Student: The target is UPF0102 protein GW756_04185, from Bacteria: MSKSKLLGAEGEDYAAYYLKLKGKEIIARNVHASGGELDIIAYDKSSDVFLLIEVKTRSDESFAQGVEAVGRSKQKKMEKAAAHFFLHILRWPQMPVYEIHALVLTAGIGNGEFNVQYYDDLS
The starting binder is a nanobody, numbered sequentially from its first residue: QVQLQESGGGLVQAGGSLRLSCAASGITDGVIAAAWYRQTPGKQRERIAIIVSSVKKQYVDSVKGRFTISRDDAKNTMYLQMNSLIPEDTAVYYCNLIVEIRGQPEEFWGRGTQVTVSS

Here is the predicted structure of the unmutated complex.
């Protein structure tokens, strides 16, 4: 799989790559539950915090500073999917400490890379 | 298709150590979590350690400080290092994996390995 194929449709793969470069551990991707969805669950070892991450991909021509925040409705869907993952799938006794982050990717000109804007602790 | 095989169990004197291994085969997608359970006759199987990510671990109080769970993803192998063993640790030990297969979490179990700690 080439980096150029990732540019047009697979920004989530680049997001996972970027998070790994920043020292985060990828726990799960594309988590779904009834009424919930969550692009990436990562873990930050340095803070002992799980990261619930929304990935947004934009074309290079829309490289404007747009919405950096994930709205309340989207945050609730992310939290519902996370609760399913930790409490139902992993059978964790209670929700761990987590933060909601967003990763906005803007496509570069044909080279398979994205410009990254990272927004932490949106909750 | 995913298969788990425990090894490293056996008879050991109190105060001794054992290292359990769990070799996984048939994994095509990512491992979400790995865990060790144990069971004594007449009791329910108890999860004693779980690892999520390469470093986020959780233990029950009875094994904290004595047991360490770890993963080697390159070898598809999970370990349980068991130190300062006591007779109460005598049980059948099972490895457990949660693996993402085609977007769905699936749970797999090993056959178990006996650990017997003599006084």
């Amino acid at each position: 799989m080439s980096k150029s194929k990732l540019l047009g449709a697979e920004g989530e793969d680049y997001a996972a790559y970027y998070l790994k470069l920043k020292g985060k551990e990828i726990i799960a991707r594309n988590v779904h539950a009834s009424g919930g969805e969550l692009d990436i669950i990562a873990y930050d070892k340095s803070s002992d915090v799980f990261l619930l991450i929304e990935v947004k991909t934009r074309s290079d021509e829309s490289f404007a500073q747009g919405v950096e925040a994930v709205g309340r409705s989207k945050q609730k869907k992310m939290e519902k999917a996370a609760a399913h993952f930790f409490l139902h799938i992993l059978r964790w006794p209670q929700m761990p400490v987590y933060e909601i982050h967003a990763l906005v990717l803007t496509a570069g000109i044909g080279n398979g890379e994205f410009n990254v804007q990272y927004y932490d602790d949106l909750s | 298709q995913v298969q788990l095989q425990e090894s490293g169990g056996g008879l050991v004197q109190a105060g001794g150590s054992l290292r359990l291994s769990c070799a996984a085969s048939g994994i095509t997608d990512g491992v979400i979590a790995a865990a060790w359970y144990r069971q004594t006759p007449g009791k329910q199987r108890e999860r004693i350690a779980i690892i999520v990510s390469s470093v986020k671990k959780q233990y029950v109080d009875s094994v904290k400080g004595r047991f360490t769970i770890s993963r080697d993803d390159a070898k598809n192998t999970m370990y349980l290092q068991m130190n300062s063993l006591i007779p109460e640790d005598t049980a059948v030990y099972y490895c457990n994996l949660i693996v993402e297969i085609r977007g769905q979490p699936e749970e797999f179990w090993g056959r178990g390995t006996q650990v017997t700690v003599s006084s």
All structures and all outcomes discussed here are computed, not measured.

Student: The first edit is p.Asp29Arg, in CDR1. What does Asp29 do in the starting design?

Tutor: It has no steady contact with the target. The variant is predicted to be neutral, so the starting design remains the template. Arg29 finds no steady partner either, which fits the result: reversing a charge matters little where nothing on the target is close enough to respond.

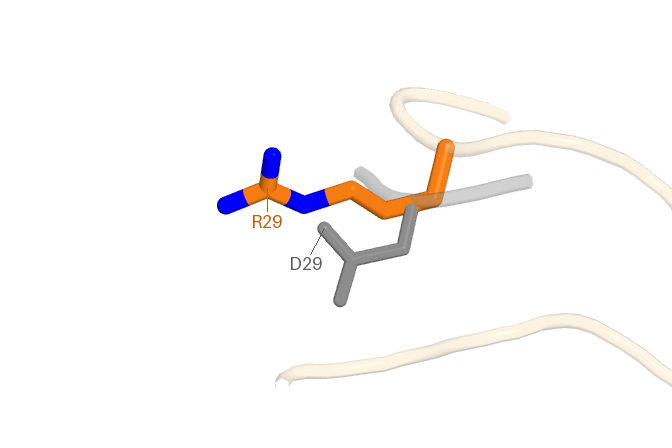
Close-up of p.Asp29Arg, with the old side chain in gray and the new one in orange; no target residue, which would be blue, is close enough to be drawn. Here and below, any dashes link polar atoms that lie close in one sampled model; the text goes by what most predictions agree on, which may be fewer bonds.

Student: Next is p.Asp29Arg+p.Gln58Trp+p.Gly103Ser. Gln58, in CDR2, lies against the target's Trp92, while Asp29 and Gly103, in CDR3, hold nothing steadily. Does the combination matter?

Tutor: It ranks higher than the starting design, and all three edits carry forward into the template. Trp58 now covers the target's Trp92 and Pro93, Ser103 just reaches the target's Asn30, and Arg29 still has no steady contact. A broad aromatic side chain plausibly suits the Trp92 and Pro93 surface better than a polar Gln. Since p.Asp29Arg alone is neutral, the gain probably involves one or both of the other edits, but nothing separates them.

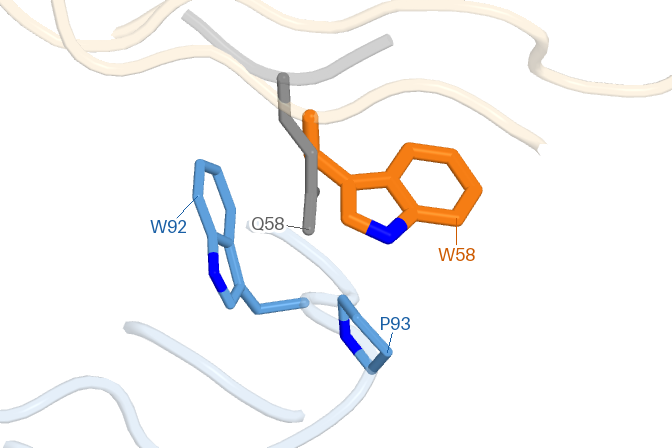
Close-up of p.Gln58Trp beside the target's Trp92 and Pro93.

Student: Now three CDR2 edits on that template: p.Ile50Val+p.Ser54Asn+p.Lys56Gln. What are the old residues doing?

Tutor: Ile50 rests on the target's Trp92. Ser54 hydrogen-bonds to the target's Glu25 through both its backbone and its side chain. Lys56 forms a salt bridge with the target's Asp48 and also lies against Tyr43, Phe50 and Trp92. The variant is predicted to destabilize the complex strongly, so the template stays. The model is too uncertain to read any new contacts. One likely cost is the charge at position 56, because neutral Gln cannot form a salt bridge with Asp48, but the three effects cannot be divided here.

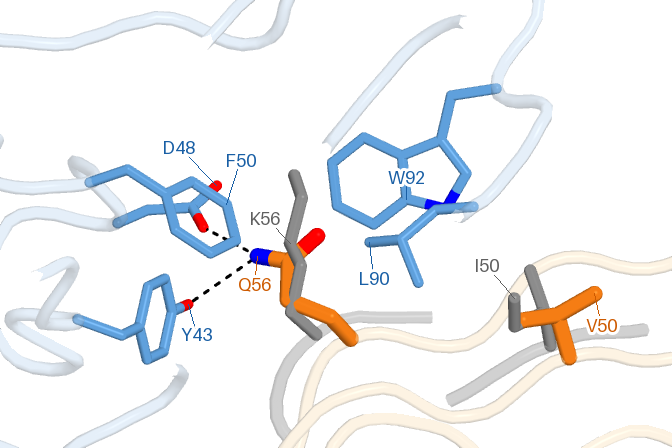
Close-up of p.Ile50Val and p.Lys56Gln, with the target's Tyr43, Asp48, Phe50, Leu90 and Trp92.

Student: What about p.Glu107Gln, in CDR3? Glu107 has a salt bridge with the target's Arg91.

Tutor: By the score, this variant is level with the template, which is kept. Gln107 has no steady contact with the target, so the salt bridge disappears without a predicted penalty. Perhaps that charge pair adds little here; the binder's Tyr37 and Arg47 also hydrogen-bond to Arg91 in the starting design.

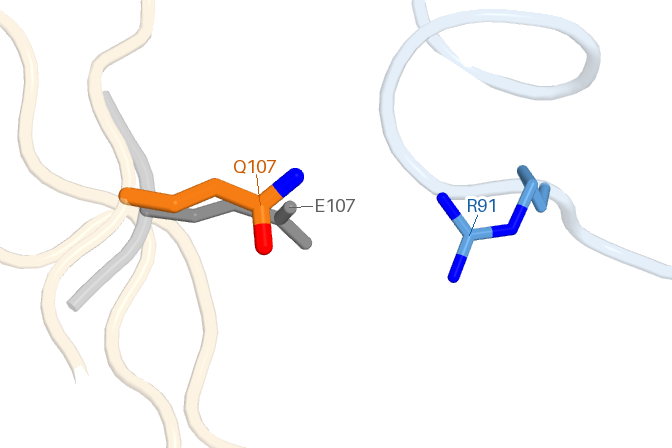
Close-up of p.Glu107Gln beside the target's Arg91.

Student: p.Ser53Tyr puts a large aromatic residue in CDR2. Ser53 sits against the target's Glu25 and Tyr43. Is there room?

Tutor: The predictions suggest not: the variant is far inferior by the score, and the template is unchanged. No reliable placement emerges for Tyr53, so its contacts stay unknown. The likeliest problem is size, as Tyr is much bulkier than the Ser it replaces.

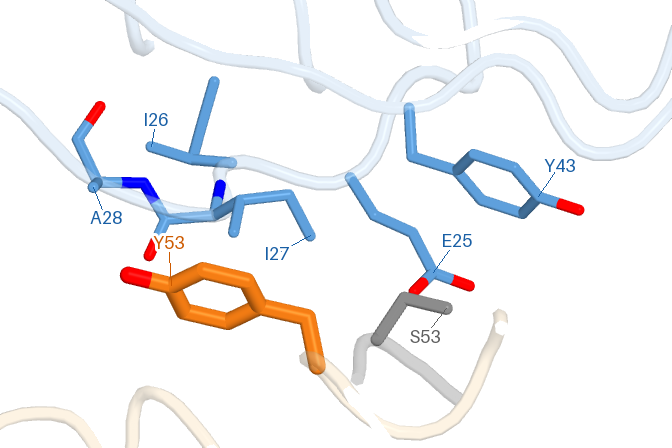
Close-up of p.Ser53Tyr, laid onto the earlier design's pose, with the target's Glu25, Ile26, Ile27, Ala28 and Tyr43.

Student: p.Arg102Gly removes a whole side chain from CDR3. Does Arg102 hold anything on the target?

Tutor: Nothing steadily. Even so, the variant is predicted to be beneficial, and p.Arg102Gly joins the template. Gly102 makes no steady contact either, and the one recorded change nearby is a loss, with the binder's Val55 coming away from the target's Tyr43. The contacts do not explain this improvement.

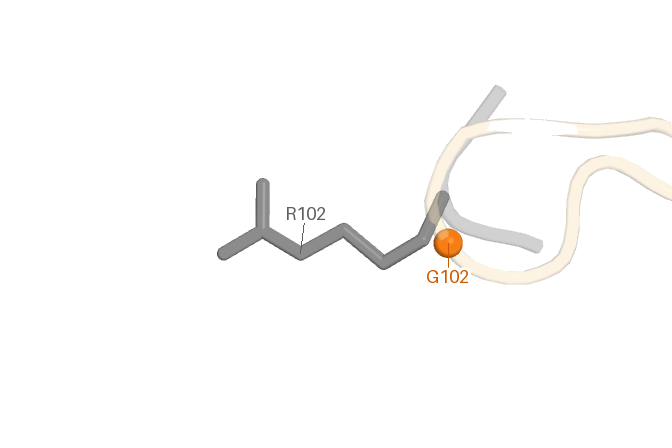
Close-up of p.Arg102Gly; no target residue is close enough to be drawn.

Student: Then p.Lys57Tyr, in CDR2. Lys57 only grazes the target's Trp92. Could an aromatic residue do more there?

Tutor: The variant ranks lower, and the template stays. Tyr57 also just grazes Trp92. Around it, the binder's Ser54 loses both hydrogen bonds to the target's Glu25, while Ser53 gains one. Val55 regains Tyr43, but Val52 leaves Phe50. The disturbed neighbors may be the cost, since the new side chain itself adds no firm contact.

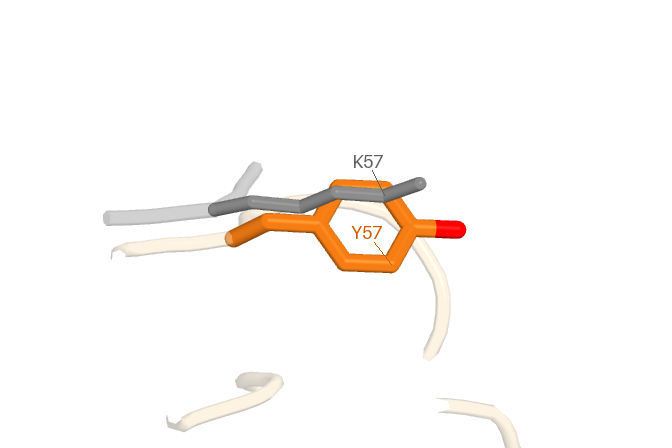
Close-up of p.Lys57Tyr; no target residue is close enough to be drawn.

Student: p.Val52Asp places a charge in the middle of CDR2. Val52 lies against the target's Phe50, Leu90 and Trp92. What happens?

Tutor: The complex is predicted to be strongly destabilized, so Val52 stays in the template. The pose is too doubtful to assign contacts to Asp52. A negative charge is probably a poor match for three greasy target side chains.

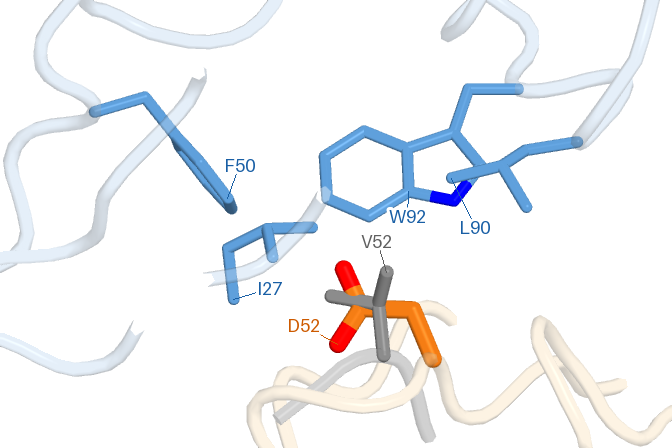
Close-up of p.Val52Asp, with the target's Ile27, Phe50, Leu90 and Trp92.

Student: With p.Lys56Ile, the edit is greasy instead. Lys56 pairs with the target's Asp48, but it also covers Tyr43, Phe50 and Trp92. Which role counts?

Tutor: This variant is inferior by the score, so the template keeps Lys56. Ile56 still covers Tyr43, Phe50 and Trp92, and adds Ile27, yet it has no salt bridge with Asp48. The lost charge pair is a reasonable explanation, although neighboring contacts shift too: Ser54 loses its backbone hydrogen bond to Glu25, for example, while Ser53 gains a bond to that residue.

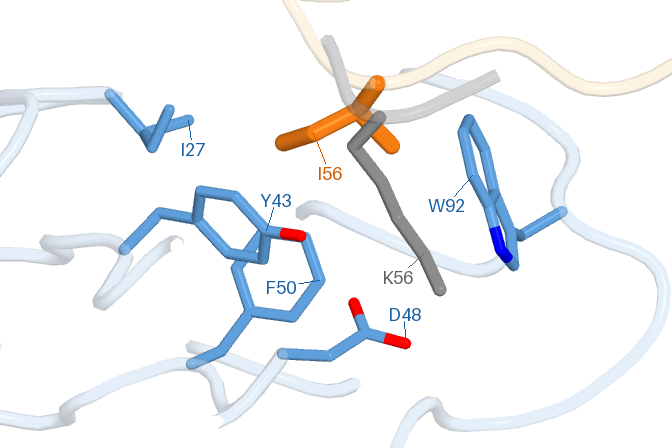
Close-up of p.Lys56Ile, with the target's Ile27, Tyr43, Asp48, Phe50 and Trp92.

Student: p.Ile50Val now comes alone. Ile50 rests on the target's Trp92, and Val is only slightly smaller. Is that tolerated?

Tutor: It is predicted to be highly deleterious, and the template stands. Val50 merely grazes Trp92. The binder's Val52 also loses Phe50, while Ser53 and Val55 gain contacts with Glu25 and Tyr43. The shorter side chain probably fills the space against Trp92 less well. This also shows that p.Ile50Val could be harmful enough by itself to account for much of the earlier triple variant's fall.

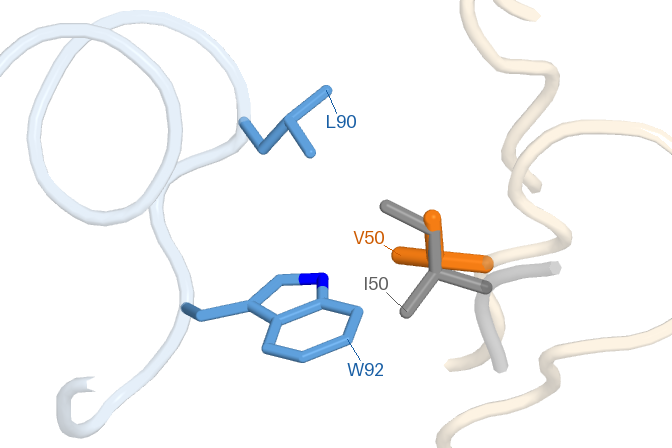
Close-up of p.Ile50Val, with the target's Leu90 and Trp92.

Student: If a charge fails at position 52, what about p.Val52Trp? Val52 still touches the target's Phe50, Leu90 and Trp92, and Trp is greasy.

Tutor: It ranks far lower than the template, which does not change. Trp52 has no dependable position in the model. Greasy character alone seems insufficient; Trp is probably too large for the space that Val occupies.

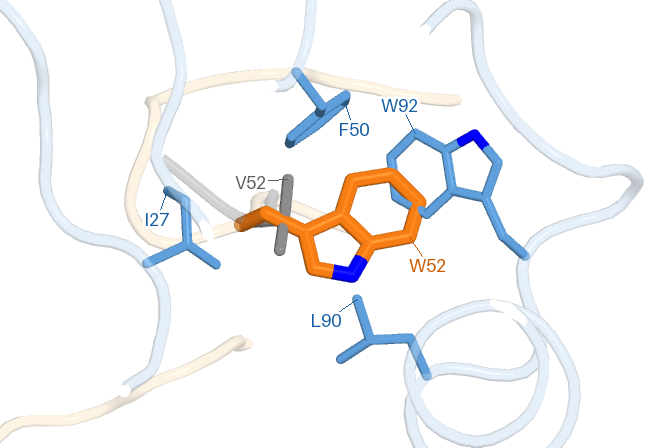
Close-up of p.Val52Trp, laid onto the earlier design's pose, with the target's Ile27, Phe50, Leu90 and Trp92.

Student: Could other edits make room for it? The variant is p.Val52Trp+p.Trp58Val+p.Asn96Tyr. Val52 has the contacts just described, Trp58 covers the target's Trp92 and Pro93, and Asn96, in CDR3, has no steady contact.

Tutor: The combination is predicted to destabilize the complex strongly, leaving the template in place. None of the three new residues can be placed with confidence. Oversized Trp52 remains the likeliest culprit, as it is already highly unfavorable alone. The separate effects of p.Trp58Val and p.Asn96Tyr stay hidden.

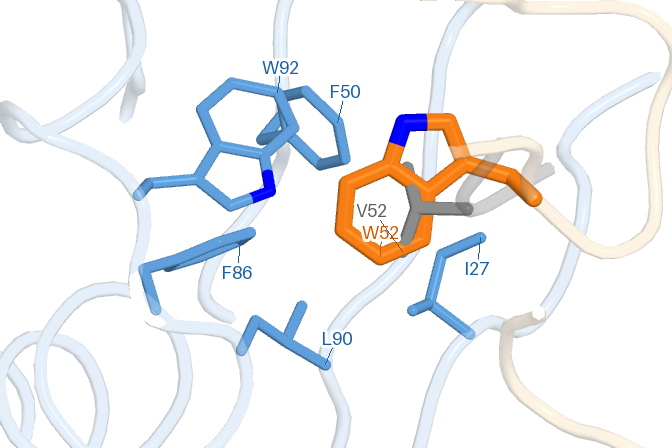
Close-up of p.Val52Trp, with the target's Ile27, Phe50, Phe86, Leu90 and Trp92.

Student: Another CDR2 set is p.Ile50Trp+p.Ser53Tyr+p.Lys56Tyr. Ile50 rests on the target's Trp92, Ser53 lightly meets Glu25, Ile27 and Tyr43, and Lys56 keeps its salt bridge with Asp48 and its contacts with Tyr43, Phe50 and Trp92. Do three aromatics help?

Tutor: No, the variant is vastly inferior by the score, and the template holds. Its new contacts cannot be read reliably. Added bulk is the probable difficulty, given that p.Ser53Tyr alone does badly, but the shares of Trp50 and Tyr56 are unknown.

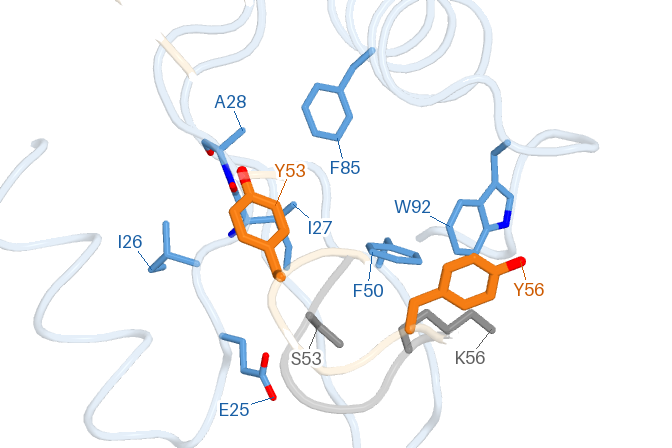
Close-up of p.Ser53Tyr and p.Lys56Tyr, laid onto the earlier design's pose, with the target's Glu25, Ile26, Ile27, Ala28, Phe50, Phe85 and Trp92.

Student: Back in CDR3, p.Ser103Asn keeps a polar side chain. In the current template, Ser103 has no steady target contact. Is Asn equivalent?

Tutor: Not according to the predictions: it is deleterious, and Ser103 is retained. Asn103 just touches the target's Asn30. Elsewhere, Ser53 gains contacts with Glu25, but Val52 loses both Phe50 and Leu90. The larger side chain may upset the fit, though the contacts give only weak support for that.

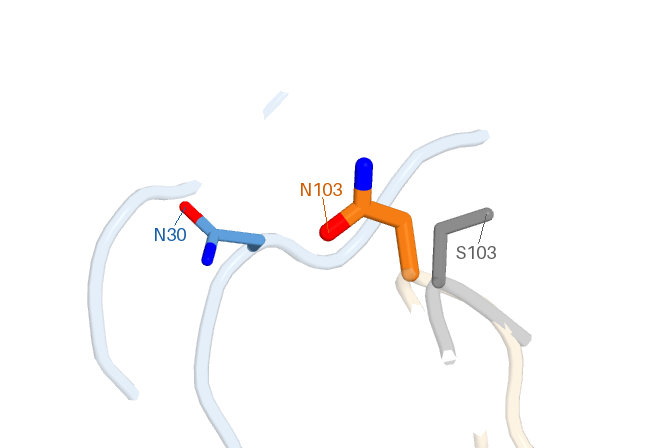
Close-up of p.Ser103Asn beside the target's Asn30.

Student: And p.Glu100Leu, also in CDR3? Glu100 only brushes the target's Arg29.

Tutor: The variant is predicted to stabilize the complex, so p.Glu100Leu enters the template. Leu100 settles against the target's Val31, a sensible pairing of two greasy side chains. Nearby, the binder's Ile32 reaches Ala28, and Ser103 now hydrogen-bonds to the backbone of Asn30 through its side chain and to the backbone of His32 through its own backbone.

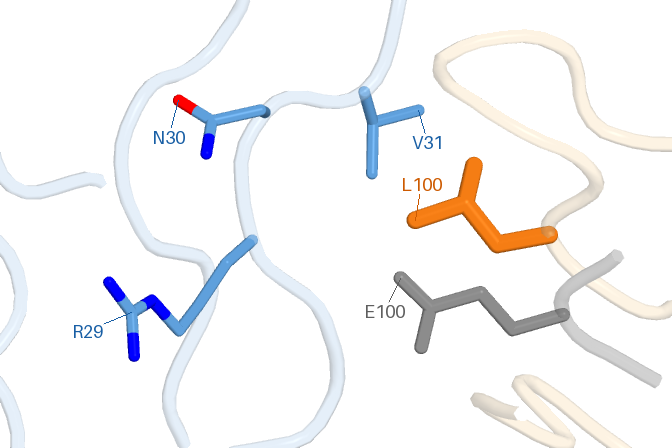
Close-up of p.Glu100Leu, with the target's Arg29, Asn30 and Val31.

Student: Which design is best overall, and how does it compare with the start?

Tutor: It is this last template, carrying p.Asp29Arg+p.Gln58Trp+p.Glu100Leu+p.Arg102Gly+p.Gly103Ser. It ranks far higher than the starting design, and its modelled interface is confident. Whether it really binds is unknown.
The best design: QVQLQESGGGLVQAGGSLRLSCAASGITRGVIAAAWYRQTPGKQRERIAIIVSSVKKWYVDSVKGRFTISRDDAKNTMYLQMNSLIPEDTAVYYCNLIVLIGSQPEEFWGRGTQVTVSS

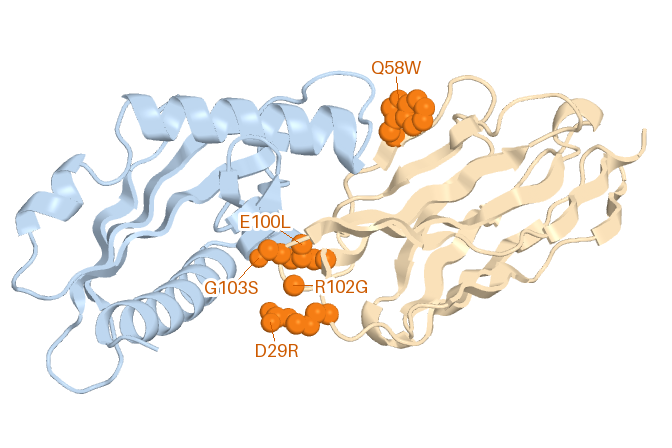
The whole final complex, with the target in pale blue, the binder in pale orange and the side chains that differ from the start as orange spheres.

Student: So what does this target want from a binder?

Tutor: The predictions favor a closely fitted CDR2. Position 50 should keep Ile against the target's Trp92, since even Val is strongly disfavored; Trp there is tested only alongside other edits. Position 52 wants a small greasy side chain such as Val, facing Ile27, Phe50, Leu90 and Trp92, and both Asp and Trp do very badly. Position 53 favors small Ser over Tyr. Position 56 favors Lys, which can pair with Asp48 while covering Tyr43, Phe50 and Trp92; Ile keeps the cover but ranks lower. Lys also beats Tyr at position 57.

Student: And the less certain positions?

Tutor: Ser54 makes hydrogen bonds to Glu25 that look worth keeping, but its replacement is never tested alone. Trp58 matches Trp92 and Pro93 well, though it shares its credit with Ser103. In CDR3, the predictions favor greasy Leu100 against Val31, Ser over Asn at position 103, and Gly over Arg at position 102, the last without a clear reason. At position 107, Glu and Gln come out level, so the salt bridge to Arg91 seems dispensable. Above all, avoid putting a charge against the target's greasy patch, or forcing bulk into positions 52 and 53.